Side-chain swaps in a minibinder for an Aeromonas DksA C4-type domain protein

The target is a DksA C4-type domain-containing protein from Aeromonas, and the sequence used may be just one domain of it.

Target sequence: MENPMPSSLTELLAAPLPELATQWSQRLQRHLPWPCHGEQSLFIGEPLLAVVSFSCNGVEVSQPYVEWASPTTPMLRMQPAGQLPLEEAHYDELLRLVEWTIQQRLRAFRECGRCGRRMAPEMLASLQGQPVCRHCLTGRRILF

Starting binder, 76 residues: QSSFSDELKLVNLGIKFTLMLWDVPPEERKAAYRKFKKKLKEAGKKVSPRFRKHVLKRFNRAMREYFGVEVEEDEQ

Here is the predicted structure of the unmutated complex.
Amino acid sequence: MENPMPSSLTELLAAPLPELATQWSQRLQRHLPWPCHGEQSLFIGEPLLAVVSFSCNGVEVSQPYVEWASPTTPMLRMQPAGQLPLEEAHYDELLRLVEWTIQQRLRAFRECGRCGRRMAPEMLASLQGQPVCRHCLTGRRILF
Amino acid sequence: QSSFSDELKLVNLGIKFTLMLWDVPPEERKAAYRKFKKKLKEAGKKVSPRFRKHVLKRFNRAMREYFGVEVEEDEQ
Repeated sequence: MENPMPSSLTELLAAPLPELATQWSQRLQRHLPWPCHGEQSLFIGEPLLAVVSFSCNGVEVSQPYVEWASPTTPMLRMQPAGQLPLEEAHYDELLRLVEWTIQQRLRAFRECGRCGRRMAPEMLASLQGQPVCRHCLTGRRILF
Repeated sequence: QSSFSDELKLVNLGIKFTLMLWDVPPEERKAAYRKFKKKLKEAGKKVSPRFRKHVLKRFNRAMREYFGVEVEEDEQ
């Protein structure tokens, strides 16, 4: 078996296995019910539910979580959930890891105290300790 | 050539601008939308055109559906 011949350090460091990474990305998109976007990093879901990143070191799955830069300014950060070799024998394990990661992210979703809609925590403000979506906060005033 | 860091930054910027528009008075929302869209396009120069288009499309969809702001679709 012949090793790849990289043309530069940048290509070596940034070069995934494009064909297999592309195939796995397409397979994931077919198996998952959420919209997916991206090339070397597959961003899954609206709101964001998980990220799958392909590199020369394999495939990494990350879970988004919100960090508040101020009481009103959310920022999504990524928590590594796992890493697998980019090899055919590991595809079913990758799919299971992605699905598990999405379930952990969904467990952080909360219900708006006004409309009851469950949504990502970055979309909720706090009103007197109660989670409230921005639509309910700004579009529906409390009238007494 | 898109890096994960730049892609995530663009996603976060889209979230930030969407939330900021909820705080903008209705009569000022179209001007704020244009300003935020321009900033998203500038930040999106660091990612692939396809990824940038997706983030902008999502931002424009939010503007139509949640704020009632008339939007113009970009070609690319």

The site on the target spans strand residues (including Ser41, Phe43, Val51, Pro74, Met75, Leu76 and Met78), loop residues (His37, Glu46) and helical residues (Met123, Arg134, His135, Thr138). The binder meets it with helices 1 and 3. All structures and binding outcomes here come from a model, and none is measured. Each mutant is built on and compared with the reference, the best design so far.

Mutant 1. Asn12→Tyr replaces a helix 1 residue that rests against target Met75 and Leu76 and hydrogen-bonds to the Leu76 backbone. Predicted binding goes down sharply. The model finds no reliable placement for the binder. A short amide suits an exposed strand backbone, and tyrosine is probably too long to make the same bond.

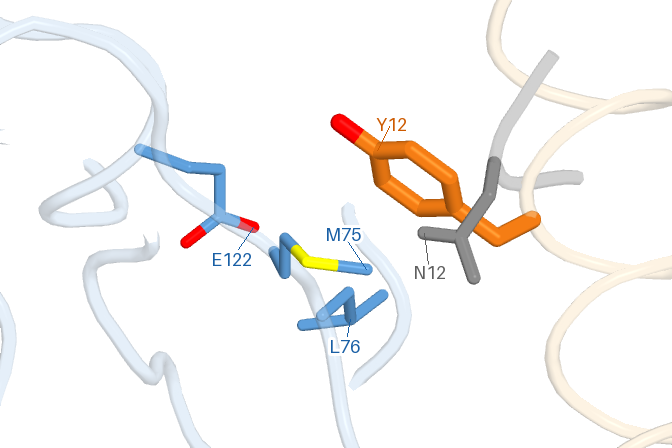
Asn12→Tyr beside target Met75, Leu76 and Glu122, with the old side chain gray, the new one orange and target residues blue. Each close-up shows one of several predicted models, with close polar atoms joined by dashes; the text counts only contacts that most of the models share.

Mutant 2. Leu8→Phe changes the helix 1 residue lying against target Met78. For predicted binding, the swap is highly detrimental. Again the binder cannot be placed with confidence. Both side chains are hydrophobic, so the trouble is probably the size and rigidity of the ring.

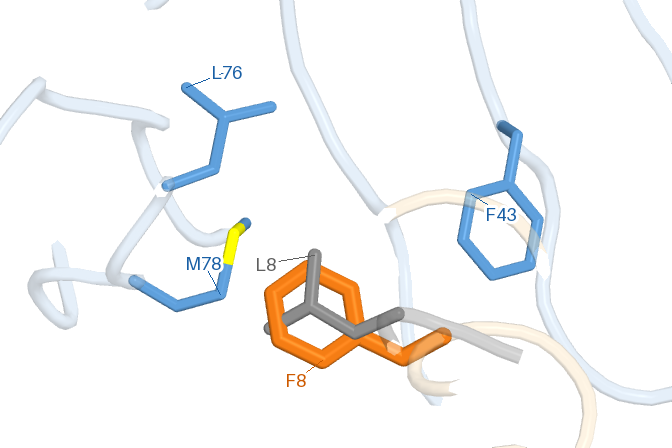
Leu8→Phe with target Phe43, Leu76 and Met78.

Mutant 3. Phe4→His alters a ring early in helix 1 that touches target Ser41, Phe43, Val51 and Met78. In this binder, the swap greatly reduces modelled binding. Histidine keeps only Ser41, and binder Val11 loses target Phe43. A smaller, polar ring seems a poor partner for this largely hydrophobic patch.

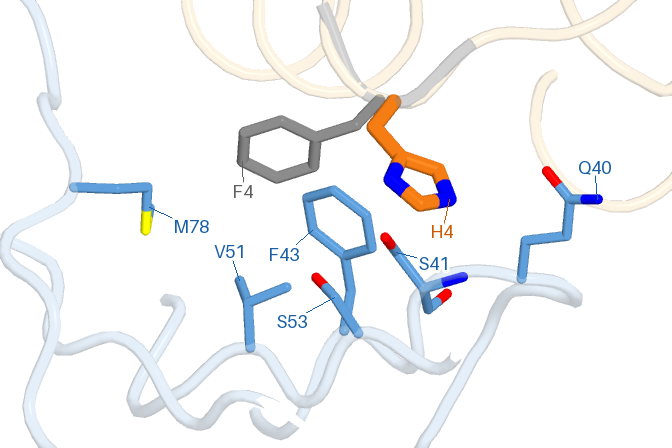
Phe4→His with target Ser41, Phe43, Val51 and Met78.

Mutant 4. Leu8→Arg puts a long, charged side chain where leucine meets target Met78. With it in place, predicted binding is far weaker than for the reference. No dependable pose emerges. Like phenylalanine, arginine may be too large here, and its charge could add a burial penalty.

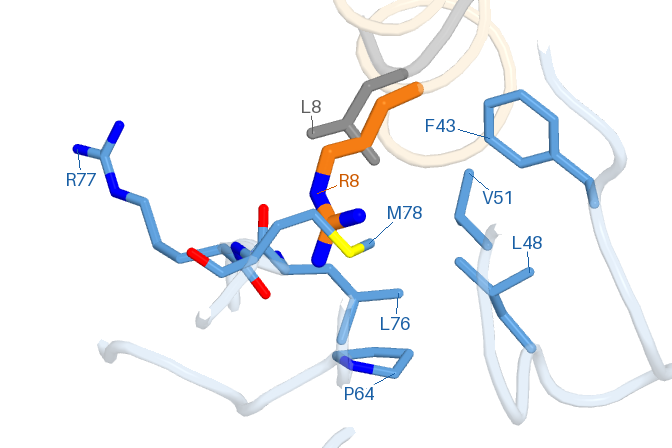
Leu8→Arg, laid onto the reference pose, with target Phe43, Leu76, Arg77 and Met78.

Mutant 5. Trp22→Phe shrinks the helix 1 aromatic that lies against target Arg134, His135 and Thr138. Computed binding goes up, and this mutant becomes the reference. Phenylalanine touches the same residues, so the contacts do not explain the gain. A single ring may simply fit this helical surface more comfortably.

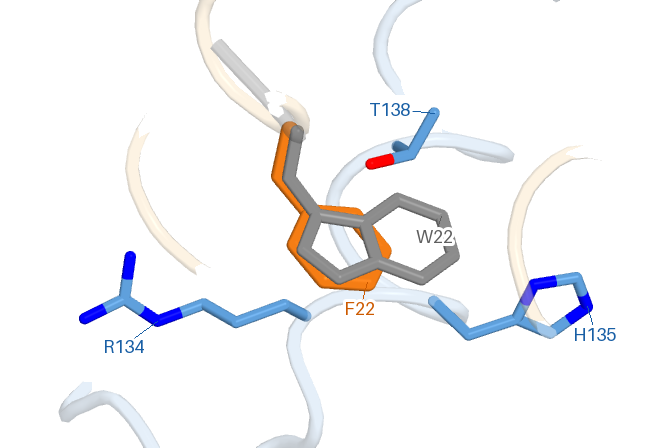
Trp22→Phe with target Arg134, His135 and Thr138.

Mutant 6. Phe4→Asp + Phe51→Trp changes the ring on target Ser41, Phe43, Val51 and Met78, along with a helix 3 ring that also touches Phe43. For modelled binding, the pair is strongly detrimental. Asp4 trades its hydrophobic contacts for a salt bridge to target Arg77. Trp51 touches target His37 and Phe43, while binder Val11 loses Phe43. Removing Phe4 is a plausible cause, given mutant 3, but the two swaps are not separated.

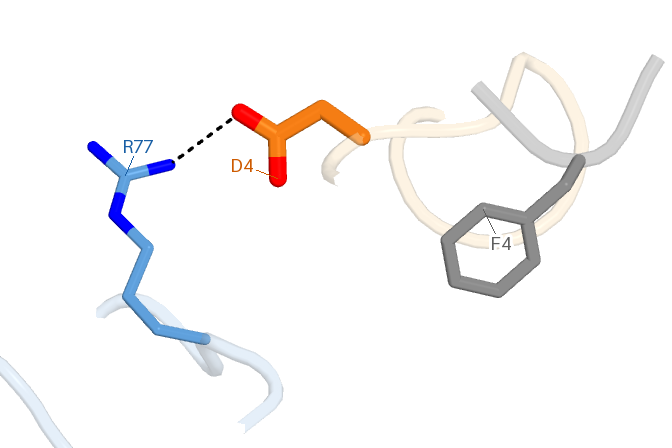
Phe4→Asp with target Arg77, the old binder laid onto the new pose.

Mutant 7. Val11→Leu lengthens a helix 1 side chain that sits on target Phe43. In this binder, the swap reduces predicted binding. Leucine only grazes target Phe43 and Leu76, which suggests that compact valine fits the space better.

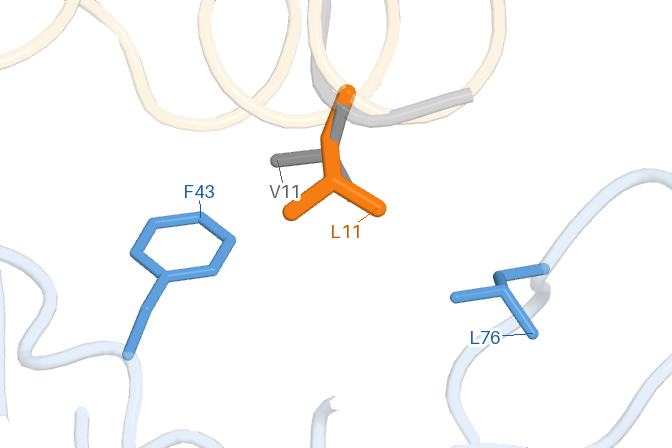
Val11→Leu with target Phe43 and Leu76.

Mutant 8. Leu8→Tyr brings a hydroxyl-bearing ring to the contact with target Met78. With it in place, binding is expected to be much weaker than for the reference. The model settles on no trustworthy pose. Phenylalanine, arginine and tyrosine differ in chemistry but are all bigger than leucine, which points to a lack of room.

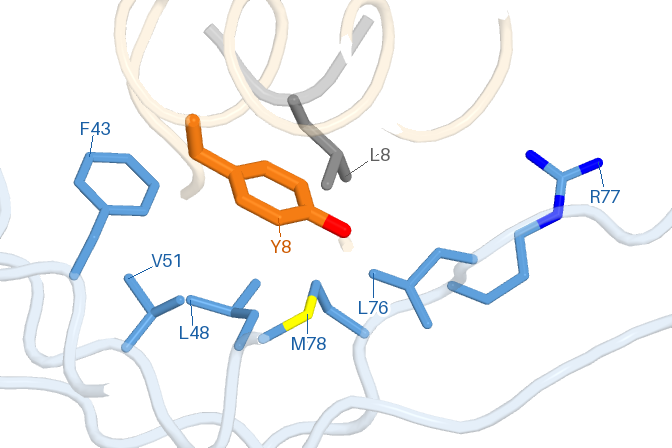
Leu8→Tyr with target Phe43, Val51, Leu76 and Met78.

Mutant 9. Glu7→His + Asp23→Gln removes two acids from helix 1, the first lying against target Phe43 and the second forming a salt bridge with target Arg141. Predicted binding drops steeply. His7 still touches Phe43, but Gln23 has no lasting partner on the target. The lost charge pair may matter, though either swap could be responsible.

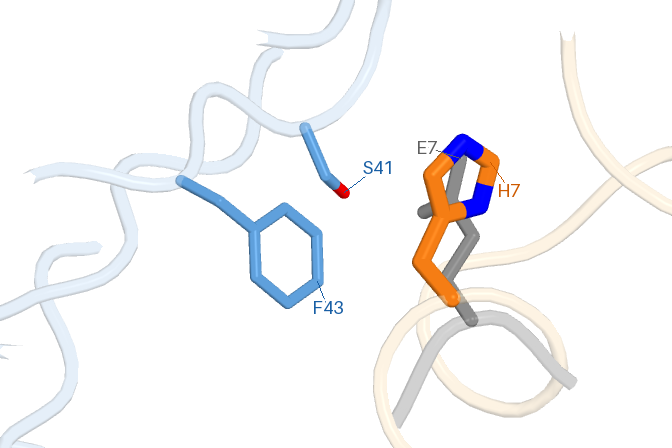
Glu7→His with target Ser41 and Phe43.

Mutant 10. Phe22→Thr puts a small polar residue in place of the ring on target Arg134, His135 and Thr138. For computed binding, this is very detrimental. The binder shifts, Thr22 meets target Leu137 instead, and binder Val11 leaves target Phe43. Binder Glu65, Tyr66 and Phe67 pick up contacts with target His135 or Thr138, without making up the loss. Threonine is probably too small to cover the ring's surface.

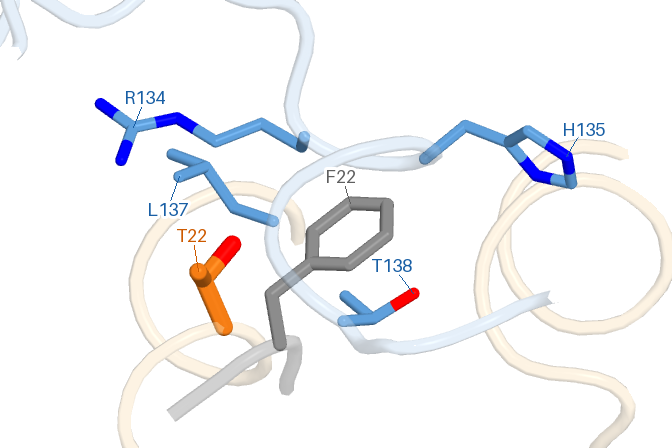
Phe22→Thr with target Arg134, His135, Leu137 and Thr138.

Mutant 11. Lys16→Gln + Lys53→Arg replaces lysines in helices 1 and 3, neither in steady contact with the target. In this binder, the pair boosts predicted binding, and both swaps carry forward into the new reference. Gln16 rests against target Thr73 and hydrogen-bonds to the Pro74 backbone, while Arg53 makes no stable contact. The new bond is a plausible explanation, but neither swap is tested alone against the old reference.

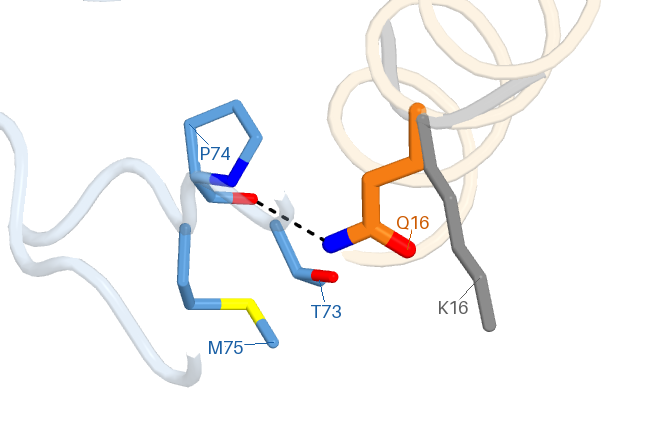
Lys16→Gln with target Thr73, Pro74 and Met75.

Mutant 12. Phe22→Glu offers an acid where the ring lies on target Arg134, His135 and Thr138. With it in place, modelled binding is far weaker than for the reference. Glutamate only brushes target Arg134 and Ile142. Binder Tyr66 gains target His135, but binder Val11 loses target Phe43. Together with the threonine result, this suggests that the position needs a broad aromatic face, even beside an arginine.

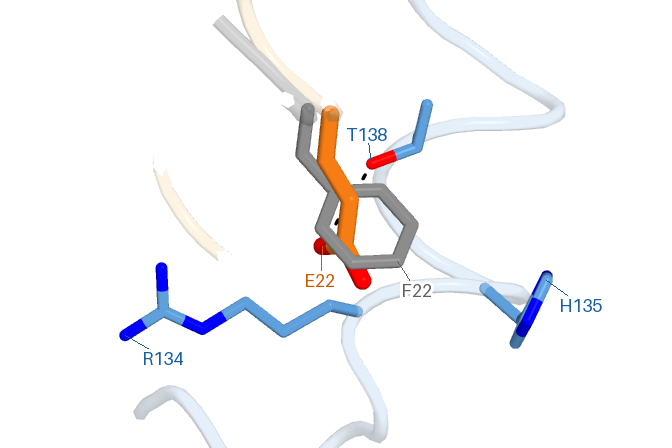
Phe22→Glu with target Arg134, His135 and Thr138.

Mutant 13. Val11→Ile adds one carbon to the side chain on target Phe43 while keeping its branch near the backbone. Predicted binding goes down. Isoleucine still touches Phe43, so no lost contact accounts for this. Since leucine also fares worse, the space may be sized for valine.

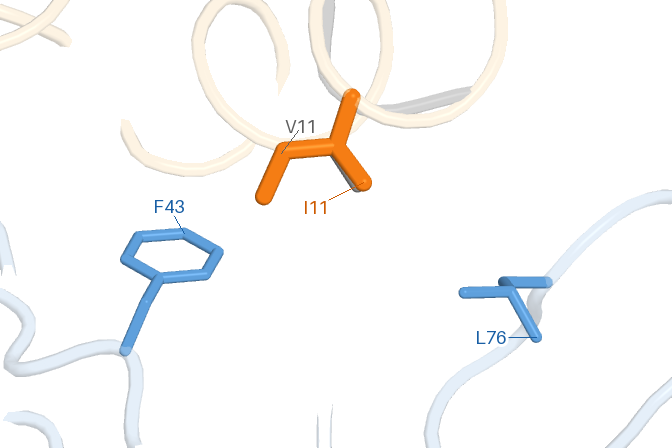
Val11→Ile with target Phe43 and Leu76.

Mutant 14. Gln16→Arg replaces the amide that touches target Thr73 and bonds to the Pro74 backbone. For expected binding, the swap is severely detrimental. Arginine loses the hydrogen bond and makes only glancing contact with Thr73. Lysine also made no steady contact here, so a shorter, neutral donor appears to suit this spot better than a long cation.

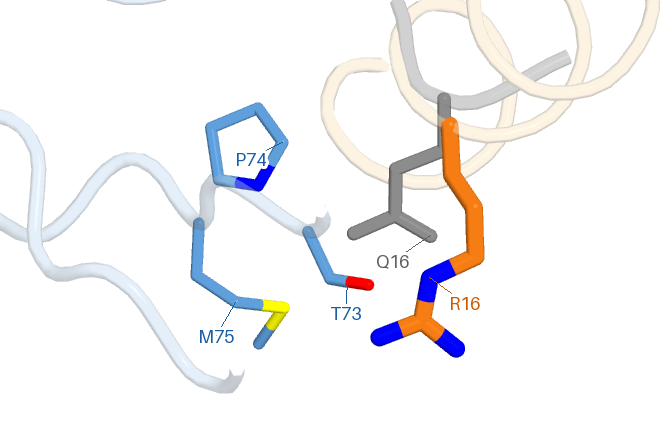
Gln16→Arg with target Thr73, Pro74 and Met75.

Mutant 15. Leu19→Glu puts a charge on the helix 1 residue that lies against target Pro74, Met123 and Arg134. In this binder, the swap reduces computed binding. Glutamate keeps Pro74 and forms a salt bridge with Arg134, but loses Met123. Binder Gln16 and Tyr66 gain contacts with target Pro74 and His135, respectively. The salt bridge probably does not repay the loss of hydrophobic contact and the cost of shedding water from an acid.

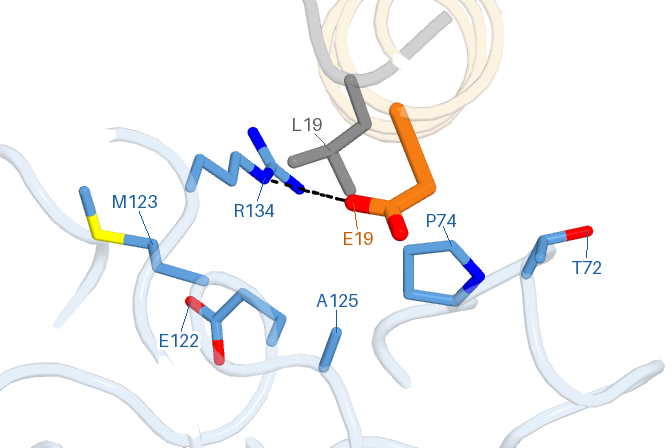
Leu19→Glu with target Pro74, Met123 and Arg134.

Mutant 16. Ile15→Tyr + His54→Gln changes a helix 1 residue touching target Leu76 and Glu122, and a helix 3 residue hydrogen-bonded to target His37 and Glu46. With both in place, predicted binding is much weaker than for the reference. The pose moves. Tyr15 touches target Leu48, Val66 and Glu122 and bonds to the Leu48 backbone. Gln54 stays against target His37 and bonds to the Gly38 backbone, but loses Glu46. The start of helix 1 gains contacts, yet binder Phe4, Asn12 and Gln16 lose target Met78, Met75 and Thr73, respectively. The bulky tyrosine may push the helix aside, though its effect cannot be separated from that of Gln54.

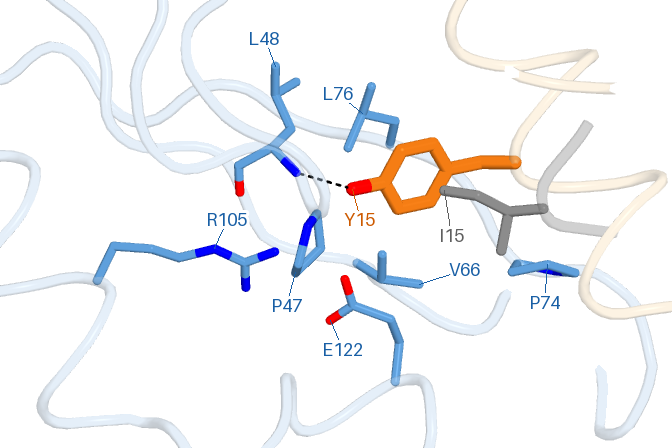
Ile15→Tyr with target Leu48, Val66, Leu76 and Glu122.

Mutant 17. Phe51→Tyr adds a hydroxyl to the helix 3 ring that now touches target His37, Gly38 and Phe43. Modelled binding falls sharply. Tyrosine keeps His37 and Phe43 but loses Gly38, and binder Gln16 loses both target Thr73 and its bond to the Pro74 backbone. The hydroxyl may lack room or a partner, disturbing the fit farther away.

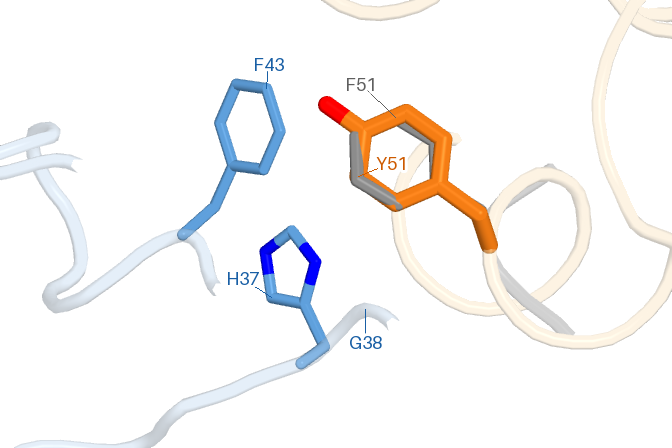
Phe51→Tyr with target His37, Gly38 and Phe43.

The best design overall is mutant 11, which carries Trp22→Phe + Lys16→Gln + Lys53→Arg. It is predicted to bind far better than the starting binder, and its modelled interface is confident.

Final binder: QSSFSDELKLVNLGIQFTLMLFDVPPEERKAAYRKFKKKLKEAGKKVSPRFRRHVLKRFNRAMREYFGVEVEEDEQ

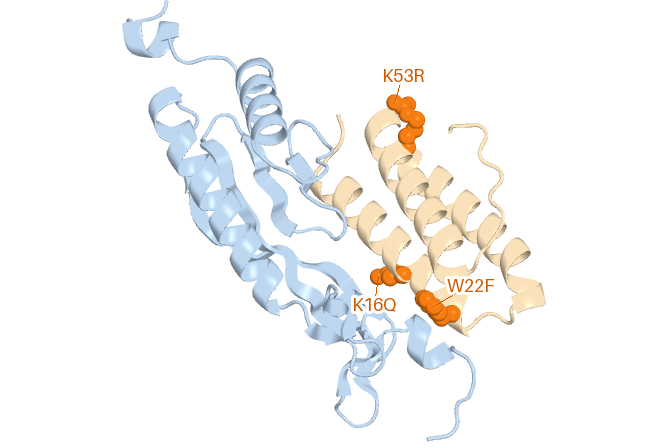
The whole final complex, with the target pale blue, the binder pale orange and the side chains that differ from the start as orange spheres.

Against this target, the predictions favor a helix 1 with closely fitted hydrophobic side chains: Phe4 on the patch around target Phe43 and Met78, Leu8 on Met78, and small Val11 on Phe43. Farther along, they favor Leu19 against target Pro74 and Met123, and a single aromatic ring at binder position 22 on target Arg134, His135 and Thr138. Between these patches, they favor neutral amides, Asn12 and Gln16, which bond to the backbone of target Leu76 and Pro74.

On helix 3, the predictions favor Phe51 beside target His37 and Phe43. Binder His54, Arg58 and Arg61 meet target Glu46, and binder Ile15 covers target Leu76, but none of these is changed alone, so their individual worth is unknown.

The predictions argue against enlarging binder positions 8, 11, 12 or 51, placing a long cation at 16, or making 4, 19 or 22 polar. A new salt bridge in exchange for hydrophobic contact does not improve predicted binding in either mutant that forms one.